User: How does this antibody Fv sit on its target, the FKBP-type domain of bovine peptidyl-prolyl isomerase FKBP2?

Starting design: VH: QVQLVQSGAEVKKPGSSVKVSCKASGGTFNQYVTSWVRQAPGQGLEYLGEVDPSNGKTNYNKKFKGRVTITADKSTSTAYMELSSLRSEDTAVYYCARTPTSYVDRDPDTMYWGQGTMVTVSS VL: DVVMTQSPLSLPVTLGQPASISCRSSQSHLDSDDDSDLNWFQQRPGQSPRRLIYKISNRASGVPDRFSGSGSGTDFTLKISRVEAEDVGVYYCMQSFQEPPTFGQGTKLEIK

Target: GDVLHMHYTGKLEDGTEFDSSLPQNQPFVFSLGTGQVIKGWDQGLLGMCEGEKRKLVIPSELGYGERGAPPKIPGGATLVFEVELLKIE

Here is the predicted structure of the unmutated complex.
Amino acid sequence: GDVLHMHYTGKLEDGTEFDSSLPQNQPFVFSLGTGQVIKGWDQGLLGMCEGEKRKLVIPSELGYGERGAPPKIPGGATLVFEVELLKIE
Amino acid sequence: QVQLVQSGAEVKKPGSSVKVSCKASGGTFNQYVTSWVRQAPGQGLEYLGEVDPSNGKTNYNKKFKGRVTITADKSTSTAYMELSSLRSEDTAVYYCARTPTSYVDRDPDTMYWGQGTMVTVSS
Amino acid sequence: DVVMTQSPLSLPVTLGQPASISCRSSQSHLDSDDDSDLNWFQQRPGQSPRRLIYKISNRASGVPDRFSGSGSGTDFTLKISRVEAEDVGVYYCMQSFQEPPTFGQGTKLEIK
Repeated sequence: GDVLHMHYTGKLEDGTEFDSSLPQNQPFVFSLGTGQVIKGWDQGLLGMCEGEKRKLVIPSELGYGERGAPPKIPGGATLVFEVELLKIE
Repeated sequence: QVQLVQSGAEVKKPGSSVKVSCKASGGTFNQYVTSWVRQAPGQGLEYLGEVDPSNGKTNYNKKFKGRVTITADKSTSTAYMELSSLRSEDTAVYYCARTPTSYVDRDPDTMYWGQGTMVTVSS
Repeated sequence: DVVMTQSPLSLPVTLGQPASISCRSSQSHLDSDDDSDLNWFQQRPGQSPRRLIYKISNRASGVPDRFSGSGSGTDFTLKISRVEAEDVGVYYCMQSFQEPPTFGQGTKLEIK
């Protein structure tokens, strides 16, 4: 339920970057545990402290599943995120 | 579940302005583009413009250049569309729509729509 | 502006039968495939529009697989393999490969 301000970089297993908050220097802001983000984030970010950095390796069933998110994320993809928690509100 | 709730119906005189609000709940706060589309009675859809709340960048259909102002307030998760110098042909239902801009969103390819706001311009 | 021309404008269909809606653009999208976006929308009676297809052929989340999109250049098609009662409504194509985005005039799908 807490509102988190995060920086992140997301990559496929082969290292291909599909998304990042860093180029625009614009934190991603969302409510944790409320279904706003993929399940791997709702689960993998529990217990994070302000200033903490974490690497998440998210299997497809906690990401975008067999469908993926075309065009950038193919079906069945494992997602690798490097995240930094900037602020908890 | 992203829900977009628009302000209520408006009746306006020619030459006046209208400002329609579009408030998001249940979604991400600042990681989507908000677009505005209208539909005159019995007619098809027409794009007005959009705003990216992350940087405030707007894009307008030049047919409406100078009459449309689209803004976003990140603190309230609300986008606004203001149409000035109203004419009878501006009578329409005005929709907001949002598309997530990030690949962390639960449903990154889903476009969310408000319920529509009827704006009637008459003498 | 790019003009999007839909055909037919009125489409009565028997339940369970296929349906096909054509959309033609006045300019080709082939100059910029990654930035070119051809979308299909459904508007059921009394409801807001809903995106069915994006980037020509990608089905949006939650859209049944009986809907498919195809096309290239100036000619695009939305197909419904077996029409169901819930498919009644008006269908619009929309191009985003040139500013401003523009919609076709709509195709009203009705059950026979």

Reply: CDR-H3 fills an aromatic pocket, with HC V104 against target Y8, F28, W41 and F81, and HC Y103 against target F18, D19, A69, K72 and I73. CDR-H1 lies along the target's F28–F30 strand, and CDR-L2 meets its R67–P71 loop. All structures and effects on binding here are computed, not measured. Numbering is sequential along each chain; HC and LC mark the heavy and light chains, and unprefixed residues are the target's.

User: What does LC D33→E do?

Reply: This CDR-L1 aspartate has no lasting contact with the target. Predicted affinity is about the same, so the parent sequence, the best design so far, stays. Glutamate finds no partner either.

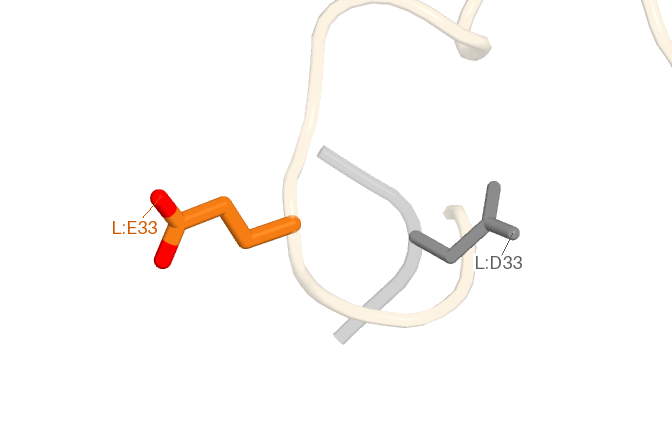
LC D33→E, with the old binder overlaid on the new pose, the old side chain gray and the new orange; target residues, otherwise blue, are too distant to draw. These views use one predicted model apiece and draw its polar contacts as dashes; the text counts only contacts that most of the models share.

User: And HC G26→N with LC R59→Q?

Reply: The glycine grazes Q36, and the arginine's backbone hydrogen-bonds to R67. This candidate underperforms in silico and is dropped. Glutamine keeps the bond, while asparagine loses touch with the target. CDR-H1 may need glycine's flexibility, though neither substitution is tested alone.

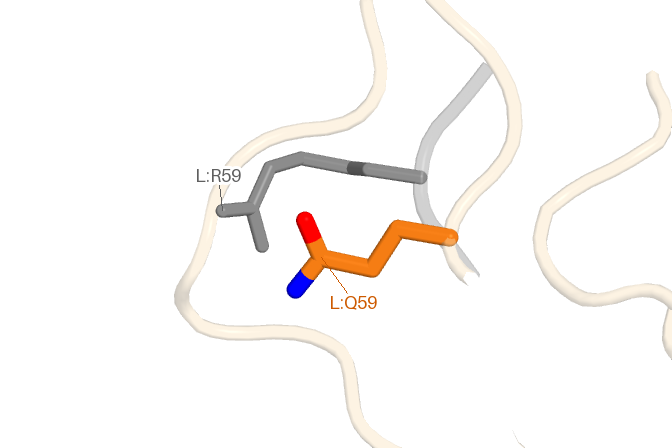
LC R59→Q, with no target residue near enough to draw.

User: What about HC N30→T?

Reply: The asparagine rests against V29. Predicted affinity hardly moves, and the parent sequence stands. Threonine only brushes V29, suggesting that this contact matters little in the present pose.

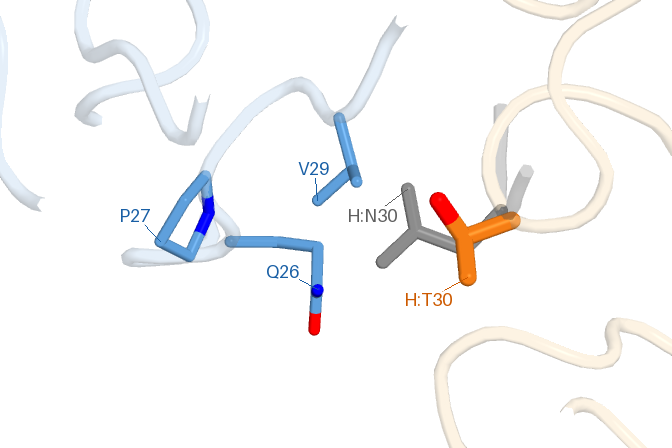
HC N30→T beside target Q26, P27 and V29.

User: How does HC R106→P fare?

Reply: This CDR-H3 arginine touches G35 and V37, hydrogen-bonds to the Q36 and V37 backbones, and forms a salt bridge with D42. The candidate is predicted to bind slightly more tightly and becomes the parent sequence. Proline lies against Q36 and V37, and its rigidity may offset the lost polar bonds.

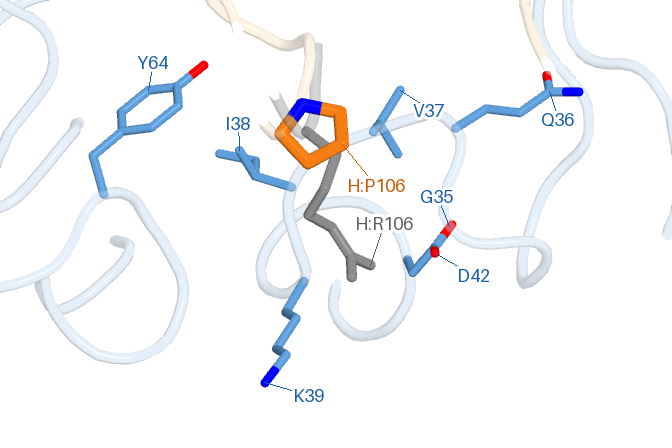
HC R106→P with target G35, Q36, V37 and D42.

User: And LC A60→V?

Reply: The alanine skims R67. Predicted affinity is essentially unchanged, so alanine stays. Valine also just skims R67; LC S61 gains contact there, while LC N58 loses P70.

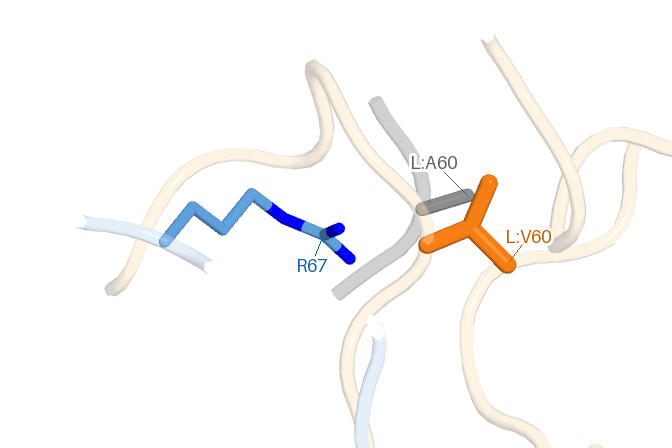
LC A60→V near target R67.

User: What happens with LC N58→F?

Reply: This CDR-L2 asparagine sits against P70. Predicted affinity increases, and the substitution is carried forward. Phenylalanine covers both P70 and P71, probably because a flat aromatic face suits nonpolar proline rings better than a small amide does.

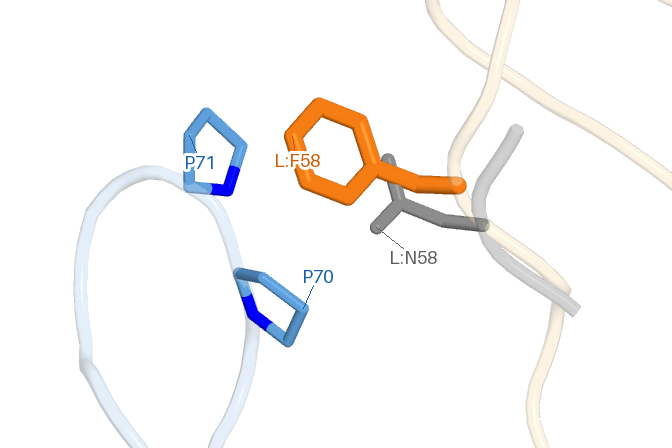
LC N58→F beside target P70 and P71.

User: What about HC V104→T?

Reply: The valine nestles among Y8, F28, W41 and F81, its backbone bonded to that of I38. The candidate performs about equally in silico and is not kept. Threonine loses F81 but holds the rest, and HC S102 gains a hydrogen bond to Y8. The shared branched shape likely explains the tolerance.

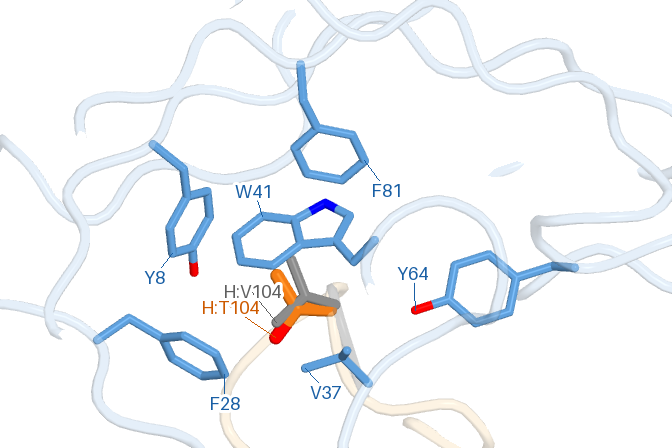
HC V104→T among target Y8, F28, W41 and F81.

User: And HC S54→G with HC D105→I?

Reply: The CDR-H2 serine just reaches Q26, and the aspartate's backbone bonds to Y64. The pair is expected to make little difference, and neither is kept. Glycine still grazes Q26. Isoleucine retains the backbone bond and meets F28 as HC S102 leaves it, perhaps an even trade.

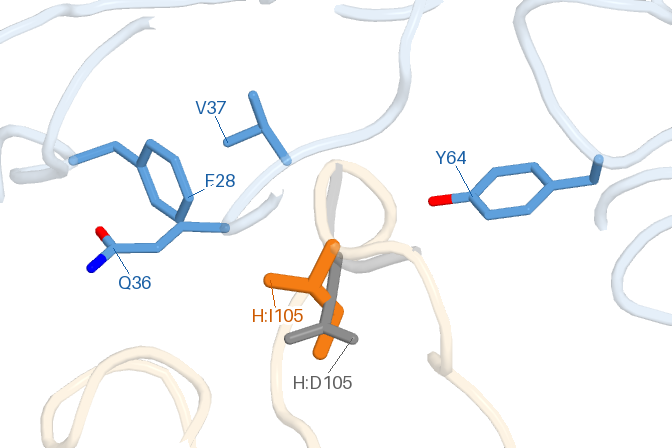
HC D105→I with target F28, Q36, V37 and Y64.

User: What does HC P106→R do?

Reply: The proline contacts Q36 and V37. Predicted affinity stays level on reversal, so proline remains. Arginine recovers its hydrogen bonds and the D42 salt bridge. Proline's earlier edge therefore looks marginal or dependent on context.

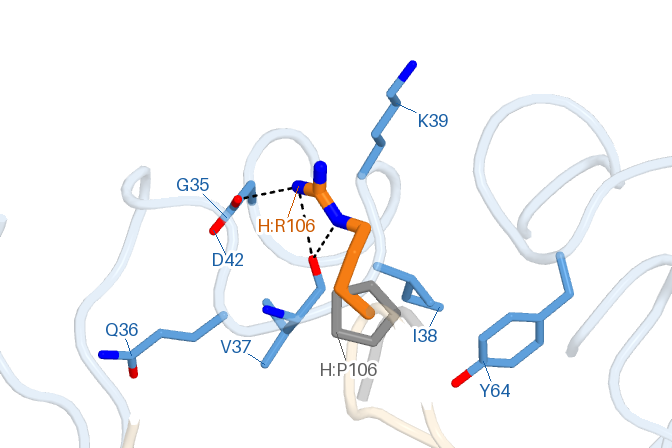
HC P106→R with target G35, Q36, V37 and D42.

User: How about HC Q31→W with LC R59→Q?

Reply: HC Q31 leans on F28, and LC R59 bonds to R67 through its backbone. This candidate outperforms in silico, and both substitutions enter the parent sequence. Tryptophan spans S21, Q26 and F28 and hydrogen-bonds to the Q26 and P27 backbones. Nearby, HC F29 gains a backbone pairing with V29, and HC N30 a bond to the P27 backbone. LC Q59 simply keeps the R67 bond. The broad indole plausibly seats CDR-H1 along the strand, but its contribution is not isolated.

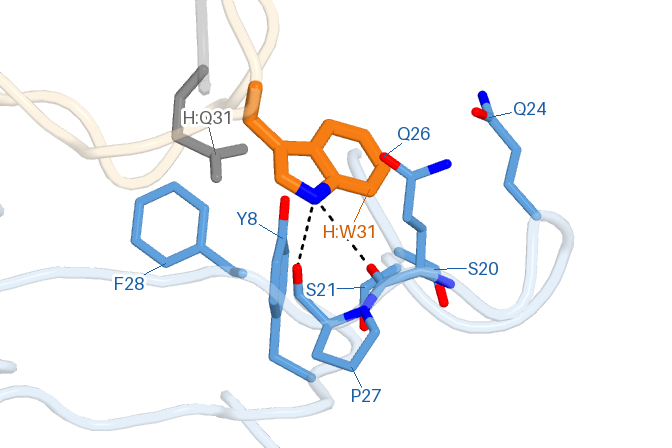
HC Q31→W with target S21, Q26, P27 and F28.

User: And HC D105→I with LC I56→A?

Reply: The aspartate has its backbone bond to Y64, while LC I56 makes no persistent target contact. Predicted affinity decreases, so the pair is discarded. HC I105 keeps the bond and reaches F28, and the alanine stays off the target, but CDR-H1 loses contacts with Q36 and V3. Since HC I105 is tolerated in the earlier pair, trimming LC I56 may remove internal support, although the contacts do not settle this.

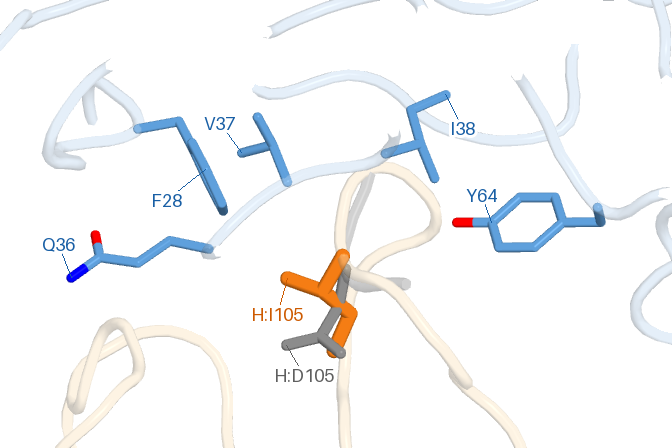
HC D105→I near target F28, V37, I38 and Y64.

User: What about HC F29→V with HC N30→Y?

Reply: The phenylalanine lies against V3, V29 and F30 and pairs with the V29 backbone. The asparagine touches V29 and bonds to the P27 and V29 backbones. The candidate is predicted to bind more weakly and is set aside. Neither new residue holds the target. Valine may be too small for the hydrophobic patch and tyrosine too bulky for the strand edge, but their effects cannot be separated.

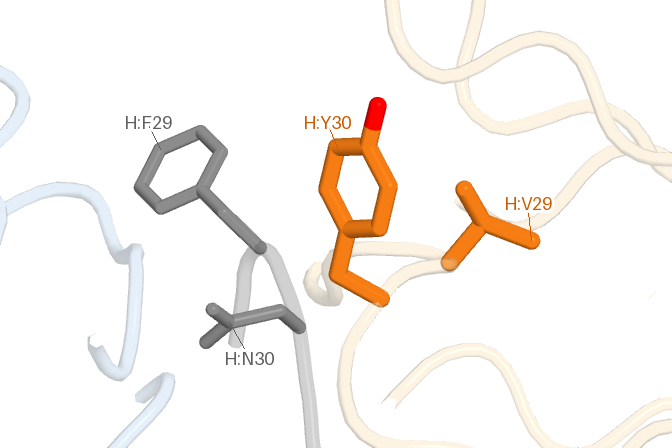
HC F29→V and HC N30→Y, with the old binder overlaid on the new pose and no target residue near enough to draw.

User: And HC S54→G alone?

Reply: The serine now rests on Q26. The candidate roughly ties in silico, so serine stays. Glycine makes a backbone hydrogen bond to Q26 instead, suggesting that the side chain is dispensable.

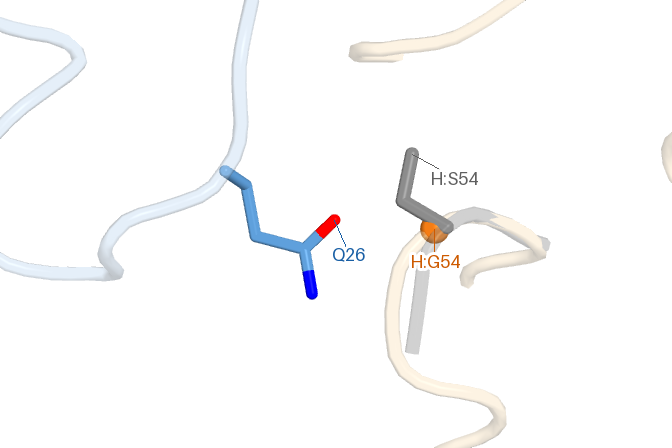
HC S54→G beside target Q26.

User: What does HC N30→S do?

Reply: The asparagine bridges the P27 and V29 backbones. The substitution is expected to hurt and is not adopted. Serine merely brushes Q36, and the loop shifts, taking HC F29 off V3. Serine is probably too short for that bridge, which the starting design lacks; this could explain why threonine is tolerated there.

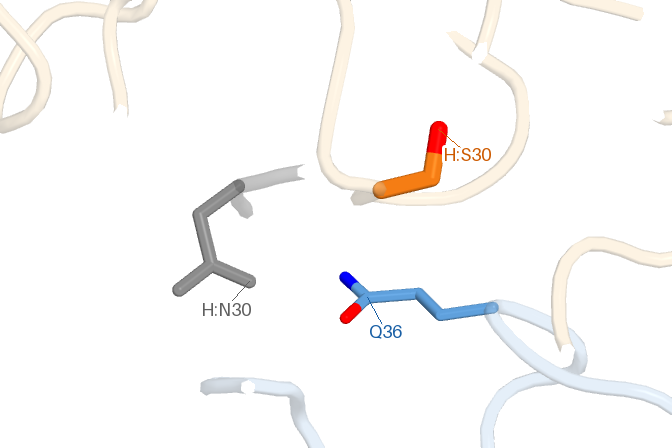
HC N30→S near target Q36, with the old binder overlaid on the new pose.

User: How does LC F58→N fare?

Reply: The phenylalanine covers P70 and P71. The reversal underperforms in silico, so phenylalanine stays. Asparagine reaches only P70, and HC V104 loses contacts with Y8, V37 and Y64. The ring may thus help steady the whole pose.

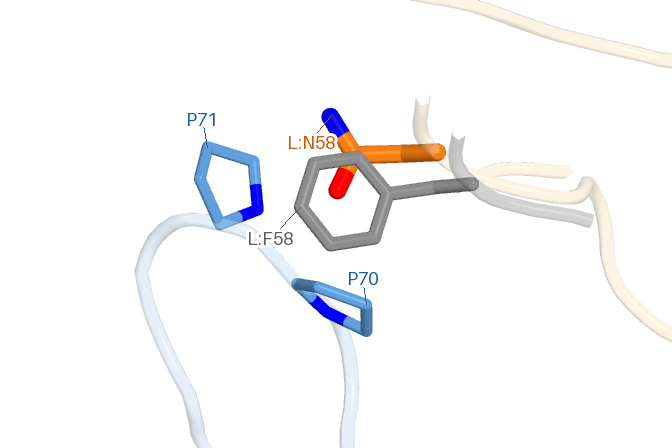
LC F58→N beside target P70 and P71.

User: And HC N30→K with LC Q59→Y?

Reply: The asparagine bonds to P27 and V29, and the glutamine's backbone to R67. Predicted affinity decreases, leaving the parent sequence in place. Tyrosine preserves the R67 bond, whereas lysine keeps P27 but loses V29, and CDR-H1 gives up contacts with Q36. That points to lysine without proving it responsible.

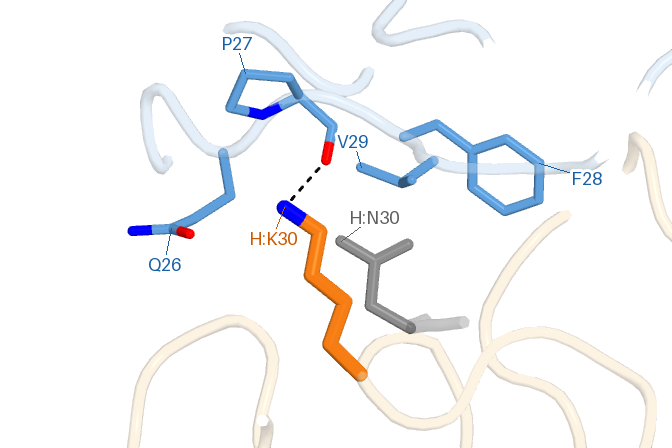
HC N30→K with target Q26, P27, F28 and V29.

User: Which design comes out best?

Reply: The one carrying HC Q31→W, HC R106→P, LC N58→F and LC R59→Q. It is predicted to bind far more tightly than the start, with a confidently modelled interface.

Final design: VH: QVQLVQSGAEVKKPGSSVKVSCKASGGTFNWYVTSWVRQAPGQGLEYLGEVDPSNGKTNYNKKFKGRVTITADKSTSTAYMELSSLRSEDTAVYYCARTPTSYVDPDPDTMYWGQGTMVTVSS VL: DVVMTQSPLSLPVTLGQPASISCRSSQSHLDSDDDSDLNWFQQRPGQSPRRLIYKISFQASGVPDRFSGSGSGTDFTLKISRVEAEDVGVYYCMQSFQEPPTFGQGTKLEIK

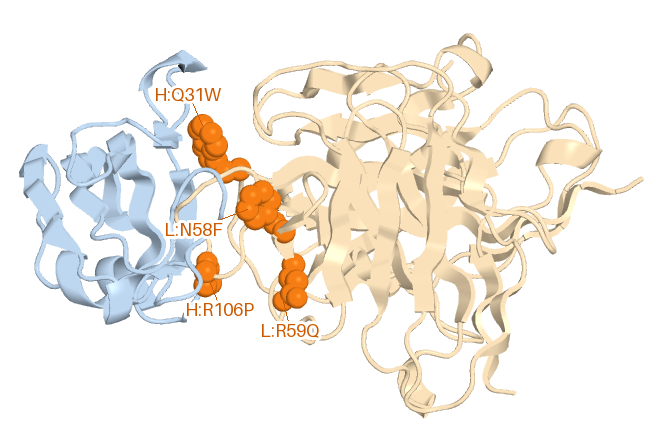
The whole final complex, with the target pale blue, the binder pale orange and side chains that differ from the start as orange spheres.

User: What does this target want from a binder?

Reply: The predictions favor three anchors. In the pocket, they favor a small branched residue at HC 104, valine or threonine, beside HC Y103, which makes broad contacts but is never varied. Over target P70 and P71, they favor an aromatic ring at LC 58, the best-supported choice because it is tested alone in both directions. Along the target's P27–F30 stretch, they favor hydrophobic HC F29, the hydrogen-bonding amide of HC N30 and the large ring of HC W31, though the evidence for both aromatics comes from paired substitutions.

There is latitude at HC 54, LC 33 and LC 60, and HC 106 accepts proline or arginine. The predictions argue against removing the LC F58 ring, against disturbing HC F29 and HC N30 once they bond to the target's backbone, and, less certainly, against replacing HC G26 or shrinking LC I56.